# Fitting an antibody to a charged helix-turn-helix surface

How does an antibody grip a surface crowded with arginine, lysine and acidic side chains? Such groups are comfortable in water, and covering them costs energy that must be repaid through salt bridges, hydrogen bonds or close packing. That is the problem posed by this site on a helix-turn-helix domain-containing protein from Streptosporangiales.

The target sequence is: MSRRKENTMAIKPSPDPSSGFRLLRPEEAADRLGISRTKIYALLRRGEIRSVKIDGLRRISTTALEDYVADLERQVGAA

The starting binder is an antibody Fv: VH: EVQLVESGGGLVKPGGSLRLSCAASGYTISKSSIHWVRQAPGKGLEWIGYILPSSGDTHYNEKFKTRFTISVDKAKNSAYLQMNSLRAEDTAVYYCTRTGTGKSGFAYWGQGTLVTVSS VL: DIQMTQSPSSLSASVGDRVTITCRASEDIDDELAWYQQKPGKVPKLLIYDADTLQTGVPSRFSGTGSGTDYTLTISSLQPEDVATYFCQQEYTDSFTFGQGTKLEIK

The predicted pose of the binder on its target:
């Protein structure tokens, strides 16, 4: 289900990510975390970051990504 | 301490069914995937499948996909392996396992529970 | 599914020997490989993950190397307590395949 937008290529301001709910591809989530594609898939398989499947495609909500980062910050703070 | 404890093994006749339990303690089971691995007597390790407890998504070794089902009960902090249509070759010690937090590799193993399938 | 082939199937070595065990994946697994030790009568124990990272508490005589499809576990100086069966495992896909195992004995 990704045949929208990139084929129509209208120039519009991108939505502010903070203004709406978003579902990220694993690669997009990896970019935001600054980690490799291999590592984001490892996180998904370990269950360390929540995800959903939509038509067999794995997606990560921005909320799940934020919760993962918050969990990491708590682990550092507890040390 | 993170601990995993398997139970529910025993003697069952061919064609029978058995449900194994994996009780997790020292962490919330929804925080990590749970895997099942078995080892027939004198043989190697064989990966069965895993579940992502937060979503319930499962992945299986194709060898077992039609006969074995992994599930989770978050309220009991436990995972389960339902085994149906059992055969003699399913005789094995069954383990539940998980990775260490933030790491690859199965760092935590239960003690295993023996399933014997015999007439 | 990715097949993992270990060699040798078994070996005997003397205390103090350098021991190597190899693991070959049927396709590139991008260093997503773990090594396990299983002593007789015991549950498996993680030795190495991510191909070369030593698990906490594992003696430094154990090391992992390799990339792509070819990986090696090395014991730099074999000790009596290293009698065990050793397994590799890929974690690159959703199938988490183990190798067949390598049984190590002391002469």
């Amino acid at each position: 289900m990704s045949r929208r937008k990139e084929n129509t290529m209208a120039i519009k301001p991108s939505p502010d990510p903070s203004s709406g709910f978003r579902l990220l591809r694993p690669e997009e989530a990896a970019d935001r975390l600054g980690i490799s594609r291999t590592k984001i898939y490892a996180l998904l398989r370990r269950g360390e970051i929540r995800s959903v499947k939509i038509d067999g495609l794995r997606r990560i909500s921005t909320t799940a990504l934020e919760d993962y980062v918050a969990d990491l910050e708590r682990q550092v703070g507890a040390a | 301490e993170v601990q995993l404890v398997e139970s529910g093994g025993g003697l069952v006749k061919p064609g029978g069914s058995l449900r194994l339990s994996c009780a997790a303690s020292g962490y919330t089971i929804s925080k990590s995937s749970i895997h099942w691995v078995r080892q027939a007597p004198g043989k190697g390790l064989e990966w069965i499948g895993y579940i992502l407890p937060s979503s319930g998504d499962t992945h299986y070794n194709e060898k077992f996909k039609t006969r074995f089902t992994i599930s989770v009960d978050k309220a009991k902090n436990s995972a389960y392996l339902q085994m149906n249509s059992l055969r003699a070759e399913d005789t094995a010690v069954y383990y539940c396992t998980r990775t260490g937090t933030g790491k690859s590799g199965f760092a935590y193993w239960g003690q295993g529970t023996l399933v014997t399938v015999s007439s | 599914d990715i097949q993992m082939t270990q060699s040798p199937s078994s070996l005997s070595a003397s205390v103090g020997d350098r021991v190597t065990i190899t693991c070959r994946a049927s396709e590139d697994i991008d260093d997503e490989l773990a090594w396990y030790q299983q002593k007789p009568g015991k549950v498996p124990k993680l030795l190495i993950y991510d191909a070369d990272t030593l698990q906490t508490g594992v003696p430094s005589r154990f090391s992992g190397t390799g990339s792509g499809t070819d990986y090696t576990l090395t014991i730099s100086s074999l000790q009596p307590e290293d009698v065990a069966t050793y397994f590799c495992q890929q974690e690159y896909t959703d199938s988490f395949t183990f190798g067949q195992g390598t049984k190590l004995e002391i002469k």

All structures and binding effects here are computed estimates that experiments would have to confirm. Antibody residues carry H: or L: for the heavy or light chain, and target residues have no prefix. Numbering runs sequentially along each chain rather than following an antibody scheme.

The site spans helical residues, including T38, K39, R45, R46 and D71, a loop from G47 to S51, and the strand residues K53 and R58. Each mutant is compared with the working design, the best so far, which is initially the starting Fv.

## H:S54A, L:D30S and L:E32L

What happens when polar groups are pared back on both chains? H:S54 in CDR-H2 only grazes R50. In CDR-L1, L:D30 hydrogen bonds to T38, while L:E32 packs against T38 and forms a salt bridge with K39.

The result is a large predicted loss, with no reliable bound pose. Removing acids near K39 is a plausible cause, though the mutations cannot be judged separately.

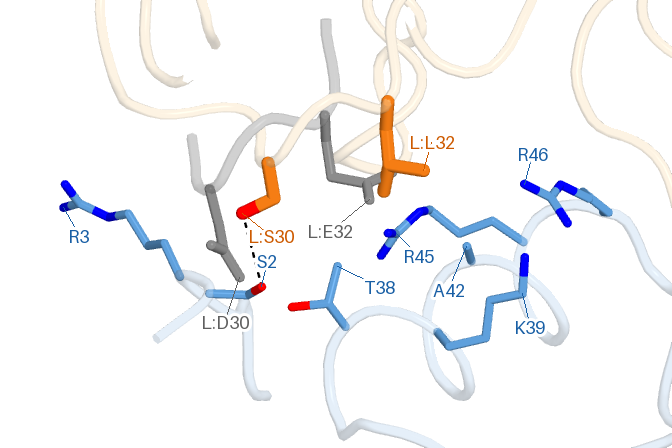
L:E32L and L:D30S near T38 and K39, with old side chains in gray, new ones in orange and target residues in blue. Dashes in these pictures mark polar contacts in a single prediction; some don't hold up in repeat predictions, and the text doesn't count them.

## H:D57S, L:E32R and L:T93Y

Can the interface take a shift toward positive charge? H:D57 in CDR-H2 pairs with R58, L:E32 pairs with K39, and L:T93 in CDR-L3 brushes R45.

Predicted binding is sharply reduced, and the model cannot place the antibody with confidence. Both acids are gone and an arginine would face K39, so electrostatics probably contributes.

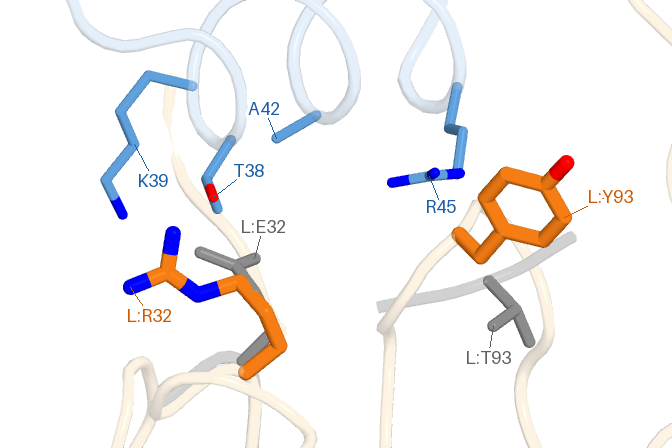
L:E32R and L:T93Y laid onto the working design's pose, beside T38, K39, A42 and R45.

## L:E32A

How much does L:E32 matter by itself? Alanine removes the carboxylate that meets K39 and most of the side chain lying against T38.

This mutation alone brings a large predicted loss and leaves no dependable pose. The starting interface appears to rely on this glutamate, whether for charge, packing or both.

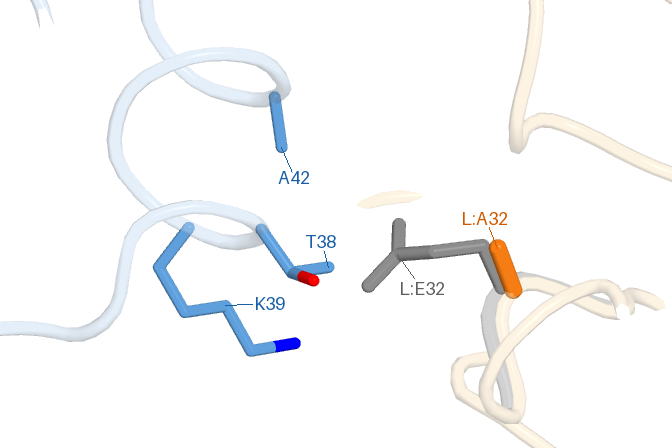
L:E32A laid onto the working design's pose, near T38, K39 and A42.

## H:K31L

Can leucine stand in for a lysine in CDR-H1? H:K31 forms a salt bridge with D71.

Predicted binding falls steeply, and no convincing complex emerges. Leucine offers D71 neither a charge nor a hydrogen bond, which may explain the result.

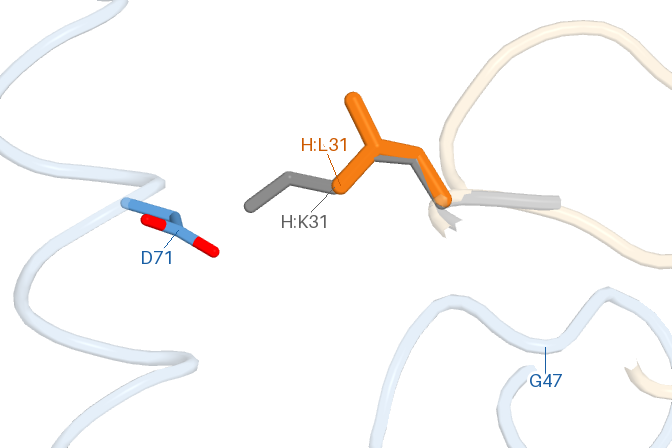
H:K31L laid onto the working design's pose, with G47 and D71.

## H:S33D

Would an acid suit a position next to the target's arginines? H:S33 in CDR-H1 packs against R46 and hydrogen bonds to the backbone of R45 and R46.

The predicted loss is large, with no trustworthy pose. Although arginines are close, the serine's hydrogen bonds go to the main chain. Aspartate cannot donate a bond as a hydroxyl does, and its charge may be poorly accommodated there.

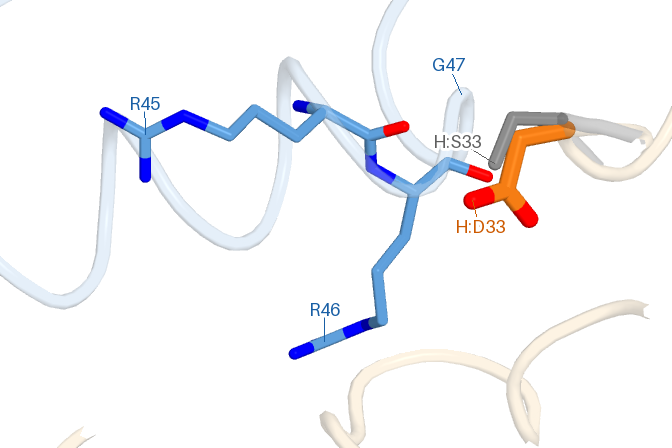
H:S33D laid onto the working design's pose, beside R45, R46 and G47.

## H:S54Y

What does an aromatic ring do at position H:54? The serine there makes only glancing contact with R50.

Predicted binding is improved, and H:S54Y joins the working design. The tyrosine packs against R50, probably because its broad ring can reach and cover an arginine side chain in a way serine cannot.

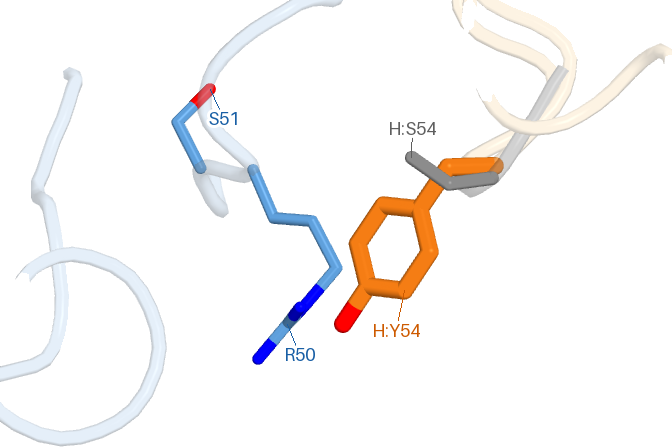
H:S54Y beside R50 and S51.

## H:Y54K

Would a long, flexible side chain serve at the same position? Lysine replaces the ring that now rests on R50.

A large predicted loss follows, and the pose becomes uncertain. Length alone seems insufficient: lysine gives up the flat surface and brings a positive charge toward an arginine.

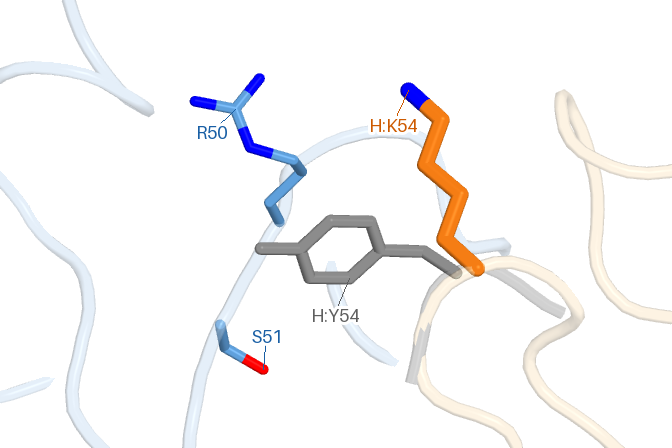
H:Y54K beside R50 and S51.

## H:S104G, L:E32A and L:T93D

What if two side chains are trimmed and an acid is added in CDR-L3? H:S104 in CDR-H3 hydrogen bonds to R46, L:E32 engages T38 and K39, and L:T93 lightly touches R45.

Predicted binding is reduced. H:G104 only skims R46, L:A32 has no stable contact, and L:D93 gains no salt bridge with R45. A backbone hydrogen bond from L:E91 to R45 also disappears. Given its earlier solo result, L:E32A is a likely contributor.

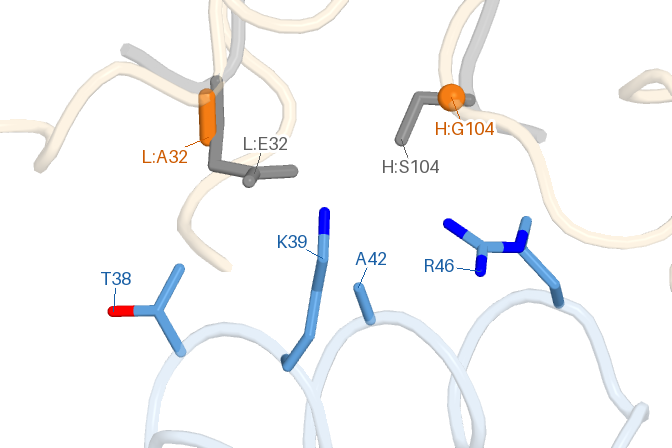
L:E32A and H:S104G with T38, K39, A42 and R46.

## H:S104G

What does the glycine do alone? This mutant removes just the serine side chain that hydrogen bonds to R46.

Predicted binding is essentially unchanged, and the working design keeps its serine. Glycine makes little contact with R46, suggesting that the hydrogen bond is worth little overall, perhaps because water can replace it.

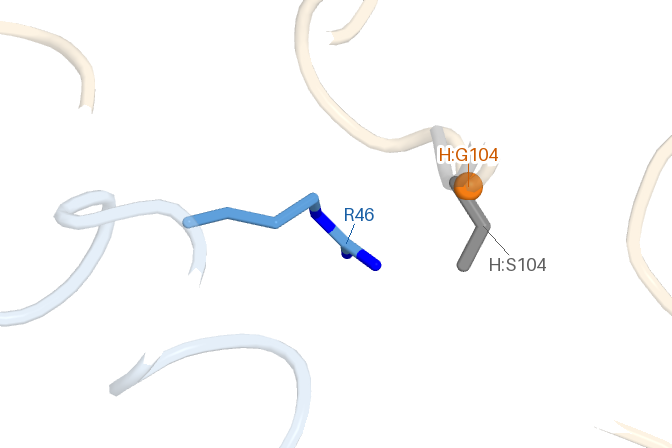
H:S104G next to R46.

## H:S32G, L:D50G and L:D94H

How do changes across three loops add up? H:S32 in CDR-H1 sits lightly against R46 and G47, L:D50 in CDR-L2 forms a salt bridge with K39, and L:D94 in CDR-L3 packs against R45.

Together they give a large predicted loss, without a credible pose. Acids vanish beside basic residues, and the glycines may loosen their loops, but no single cause is isolated.

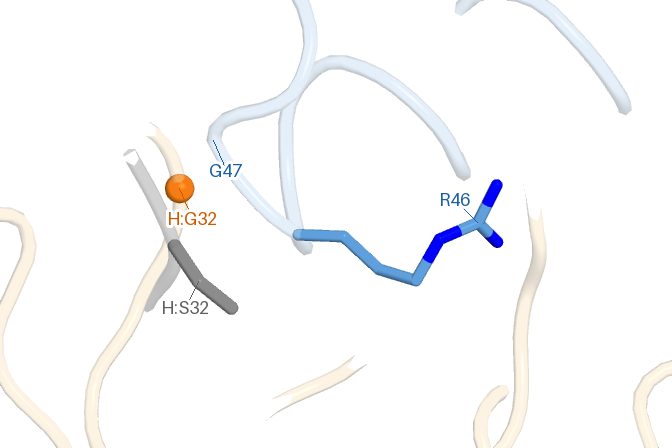
H:S32G near R46 and G47.

## H:L52E

Could a glutamate make use of the arginines around CDR-H2? H:L52 is in loose contact with L44, R45, G47 and R58.

Predicted binding is greatly reduced, and the model finds no settled pose. The leucine may occupy a sheltered spot where a carboxylate would lose water without finding a well-placed partner.

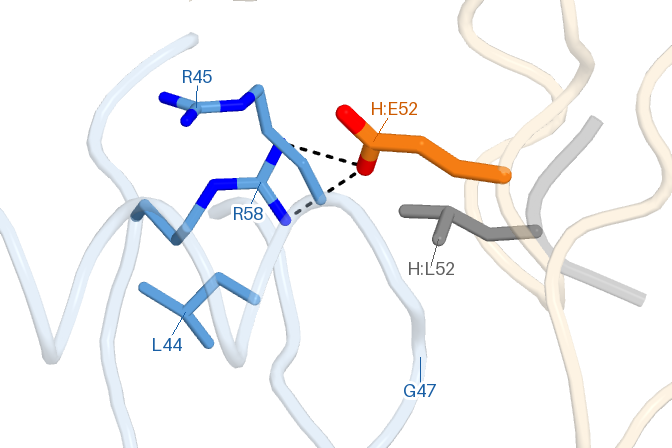
H:L52E among L44, R45, G47 and R58.

## H:S32R, H:D57E and H:G100A

What comes of lengthening three heavy-chain residues? H:S32 grazes R46 and G47, H:D57 pairs with R58, and H:G100 in CDR-H3 brushes E48.

The combination gives a predicted gain and becomes the working design. H:R32 packs against E48, and H:E57 bridges to both K53 and R58, while H:A100 remains marginal. Nearby, H:S33 gains a hydrogen bond to the G47 backbone, H:L52 packs on R45 and H:P53 on G47. Extra reach plausibly helps, though the credit belongs to the set.

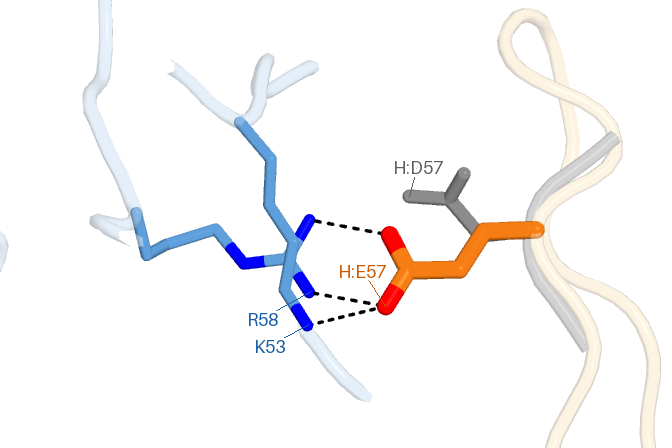
H:D57E with K53 and R58.

## H:S104G

Does this mutation behave the same way in the updated design? H:S104 still hydrogen bonds to R46 before glycine replaces it.

Here predicted binding is improved, so H:S104G is carried forward. The glycine itself hardly meets R46, but H:Y54 gains hydrogen bonds to the side chain and backbone of S51. The new H:L52 and H:P53 packing fades, as does a bond from H:S33 to R46. The antibody may be settling slightly differently, which would explain why the effect depends on the surrounding mutations.

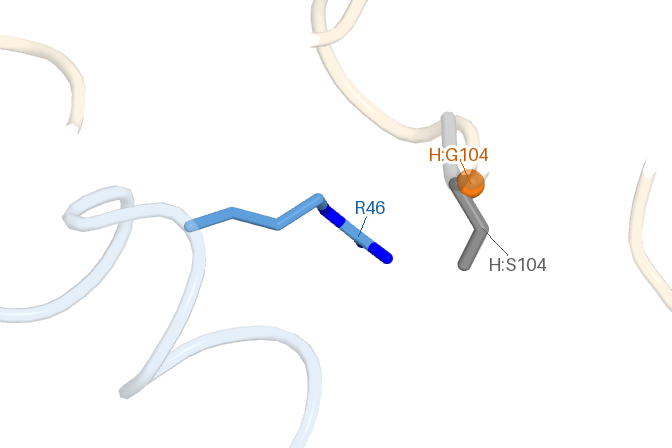
H:S104G beside R46.

## L:Y92F

Does this CDR-L3 tyrosine need its hydroxyl? L:Y92 packs against T38 and hydrogen bonds to R45 through its own backbone.

There is no appreciable predicted change, and tyrosine stays. Phenylalanine preserves both contacts, consistent with neither requiring the hydroxyl.

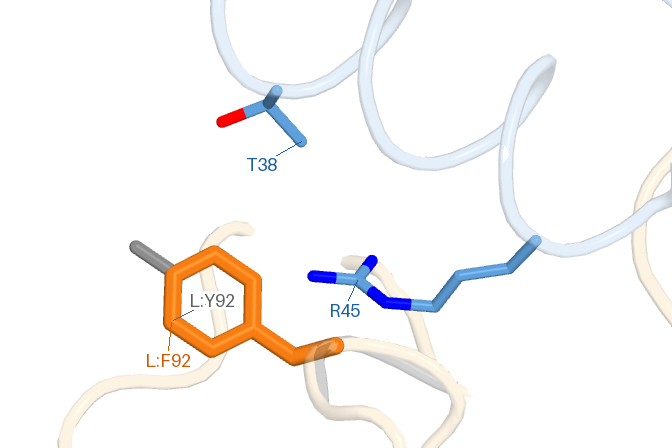
L:Y92F with T38 and R45.

## H:R32K, H:S33T and H:Y50S

How do two conservative swaps fare alongside the removal of a ring? H:R32 now both packs and forms a salt bridge with E48, H:S33 bonds to the backbone from R45 to G47, and H:Y50 in CDR-H2 just reaches R45.

The mutant shows a large predicted loss. H:T33 keeps the serine's contacts, but H:K32 only brushes E48 and H:S50 has no lasting contact. H:Y54 loses its bonds to S51, while H:P53 regains packing on G47. The damage may therefore be spread across both loops.

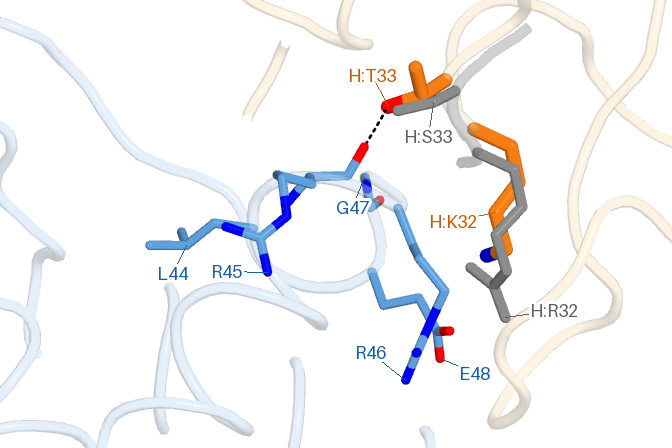
H:S33T and H:R32K along the target from L44 to E48.

## H:R32L

Does position H:32 need a charge? Leucine replaces the arginine that lies against E48 and pairs with it.

Predicted binding is about the same, and arginine is retained. Leucine still packs against E48. H:K31 gains a hydrogen bond to the E48 backbone and packs against R50 despite their like charges, while H:S33 loses its bond to G47. Packing and these adjustments may make up for the missing salt bridge.

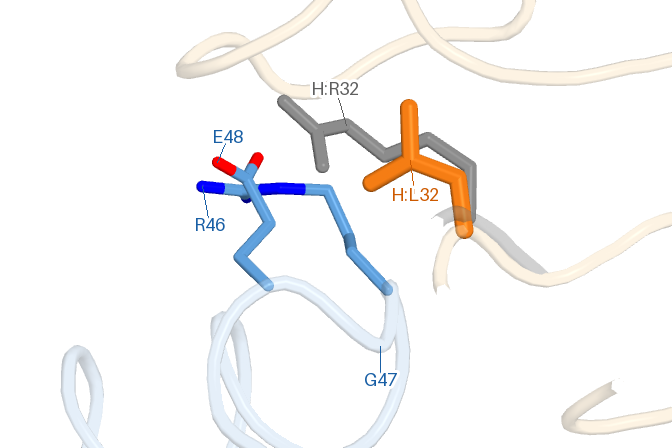
H:R32L near R46, G47 and E48.

## H:S33L, H:L52H and H:E57D

What happens with bulkier central residues and a shorter acid? H:S33 bonds to the target backbone, H:L52 lightly contacts L44, R45 and G47, and H:E57 pairs with K53 and R58.

Predicted binding drops heavily, with no confident placement. Leucine lacks the serine's hydroxyl and may crowd the backbone, although the other mutations could also contribute.

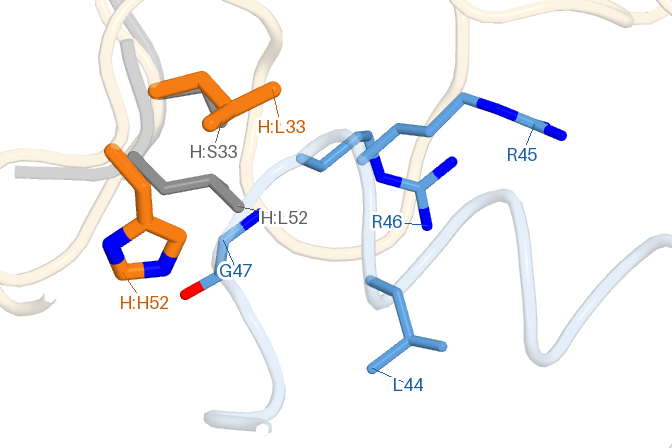
H:S33L and H:L52H laid onto the working design's pose, beside L44, R45, R46 and G47.

## The resulting design

The best design overall carries H:S32R, H:S54Y, H:D57E, H:G100A and H:S104G, with the light chain unchanged. Its predicted binding is far better than at the start, and its interface is modelled with confidence.

Its sequence is: VH: EVQLVESGGGLVKPGGSLRLSCAASGYTISKRSIHWVRQAPGKGLEWIGYILPYSGETHYNEKFKTRFTISVDKAKNSAYLQMNSLRAEDTAVYYCTRTATGKGGFAYWGQGTLVTVSS VL: DIQMTQSPSSLSASVGDRVTITCRASEDIDDELAWYQQKPGKVPKLLIYDADTLQTGVPSRFSGTGSGTDYTLTISSLQPEDVATYFCQQEYTDSFTFGQGTKLEIK

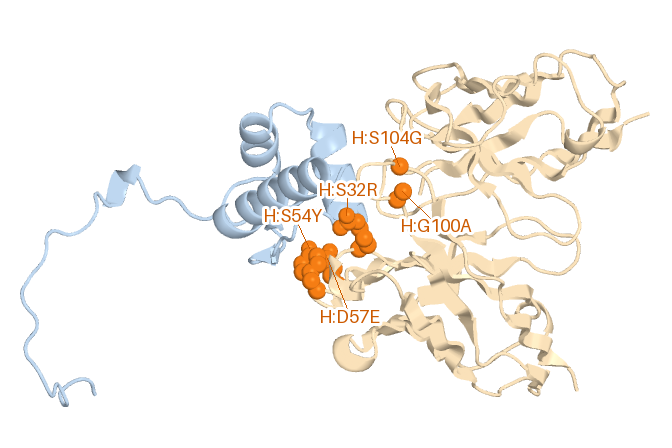
The whole final complex, with the target in pale blue, the binder in pale orange and side chains that differ from the start as orange spheres.

## What this target wants

The predictions favor acids that reach the target's basic side chains: L:E32 and L:D50 at K39, L:D94 at R45, and H:E57 at K53 and R58. Of these, only L:E32 is tested alone. At the center, they favor a small hydroxyl at H:33, bonding to the backbone from R45 to G47, with H:T99 packing on R46 and L:F96 on R45.

Around that center, the models prefer tyrosine at H:54 for R50 and S51, and a side chain at H:32 that packs against E48, either arginine or leucine. At L:92, tyrosine and phenylalanine serve equally against T38. Glycine at H:104 helps only once the other heavy-chain mutations are present.

The predictions argue against stripping acids from around K39, putting lysine opposite R50, or replacing H:K31 with leucine, at least in the starting design. They also disfavor acids at H:33 and H:52. Even on this arginine-rich surface, a negative charge appears useful only where it can meet a positive side chain directly.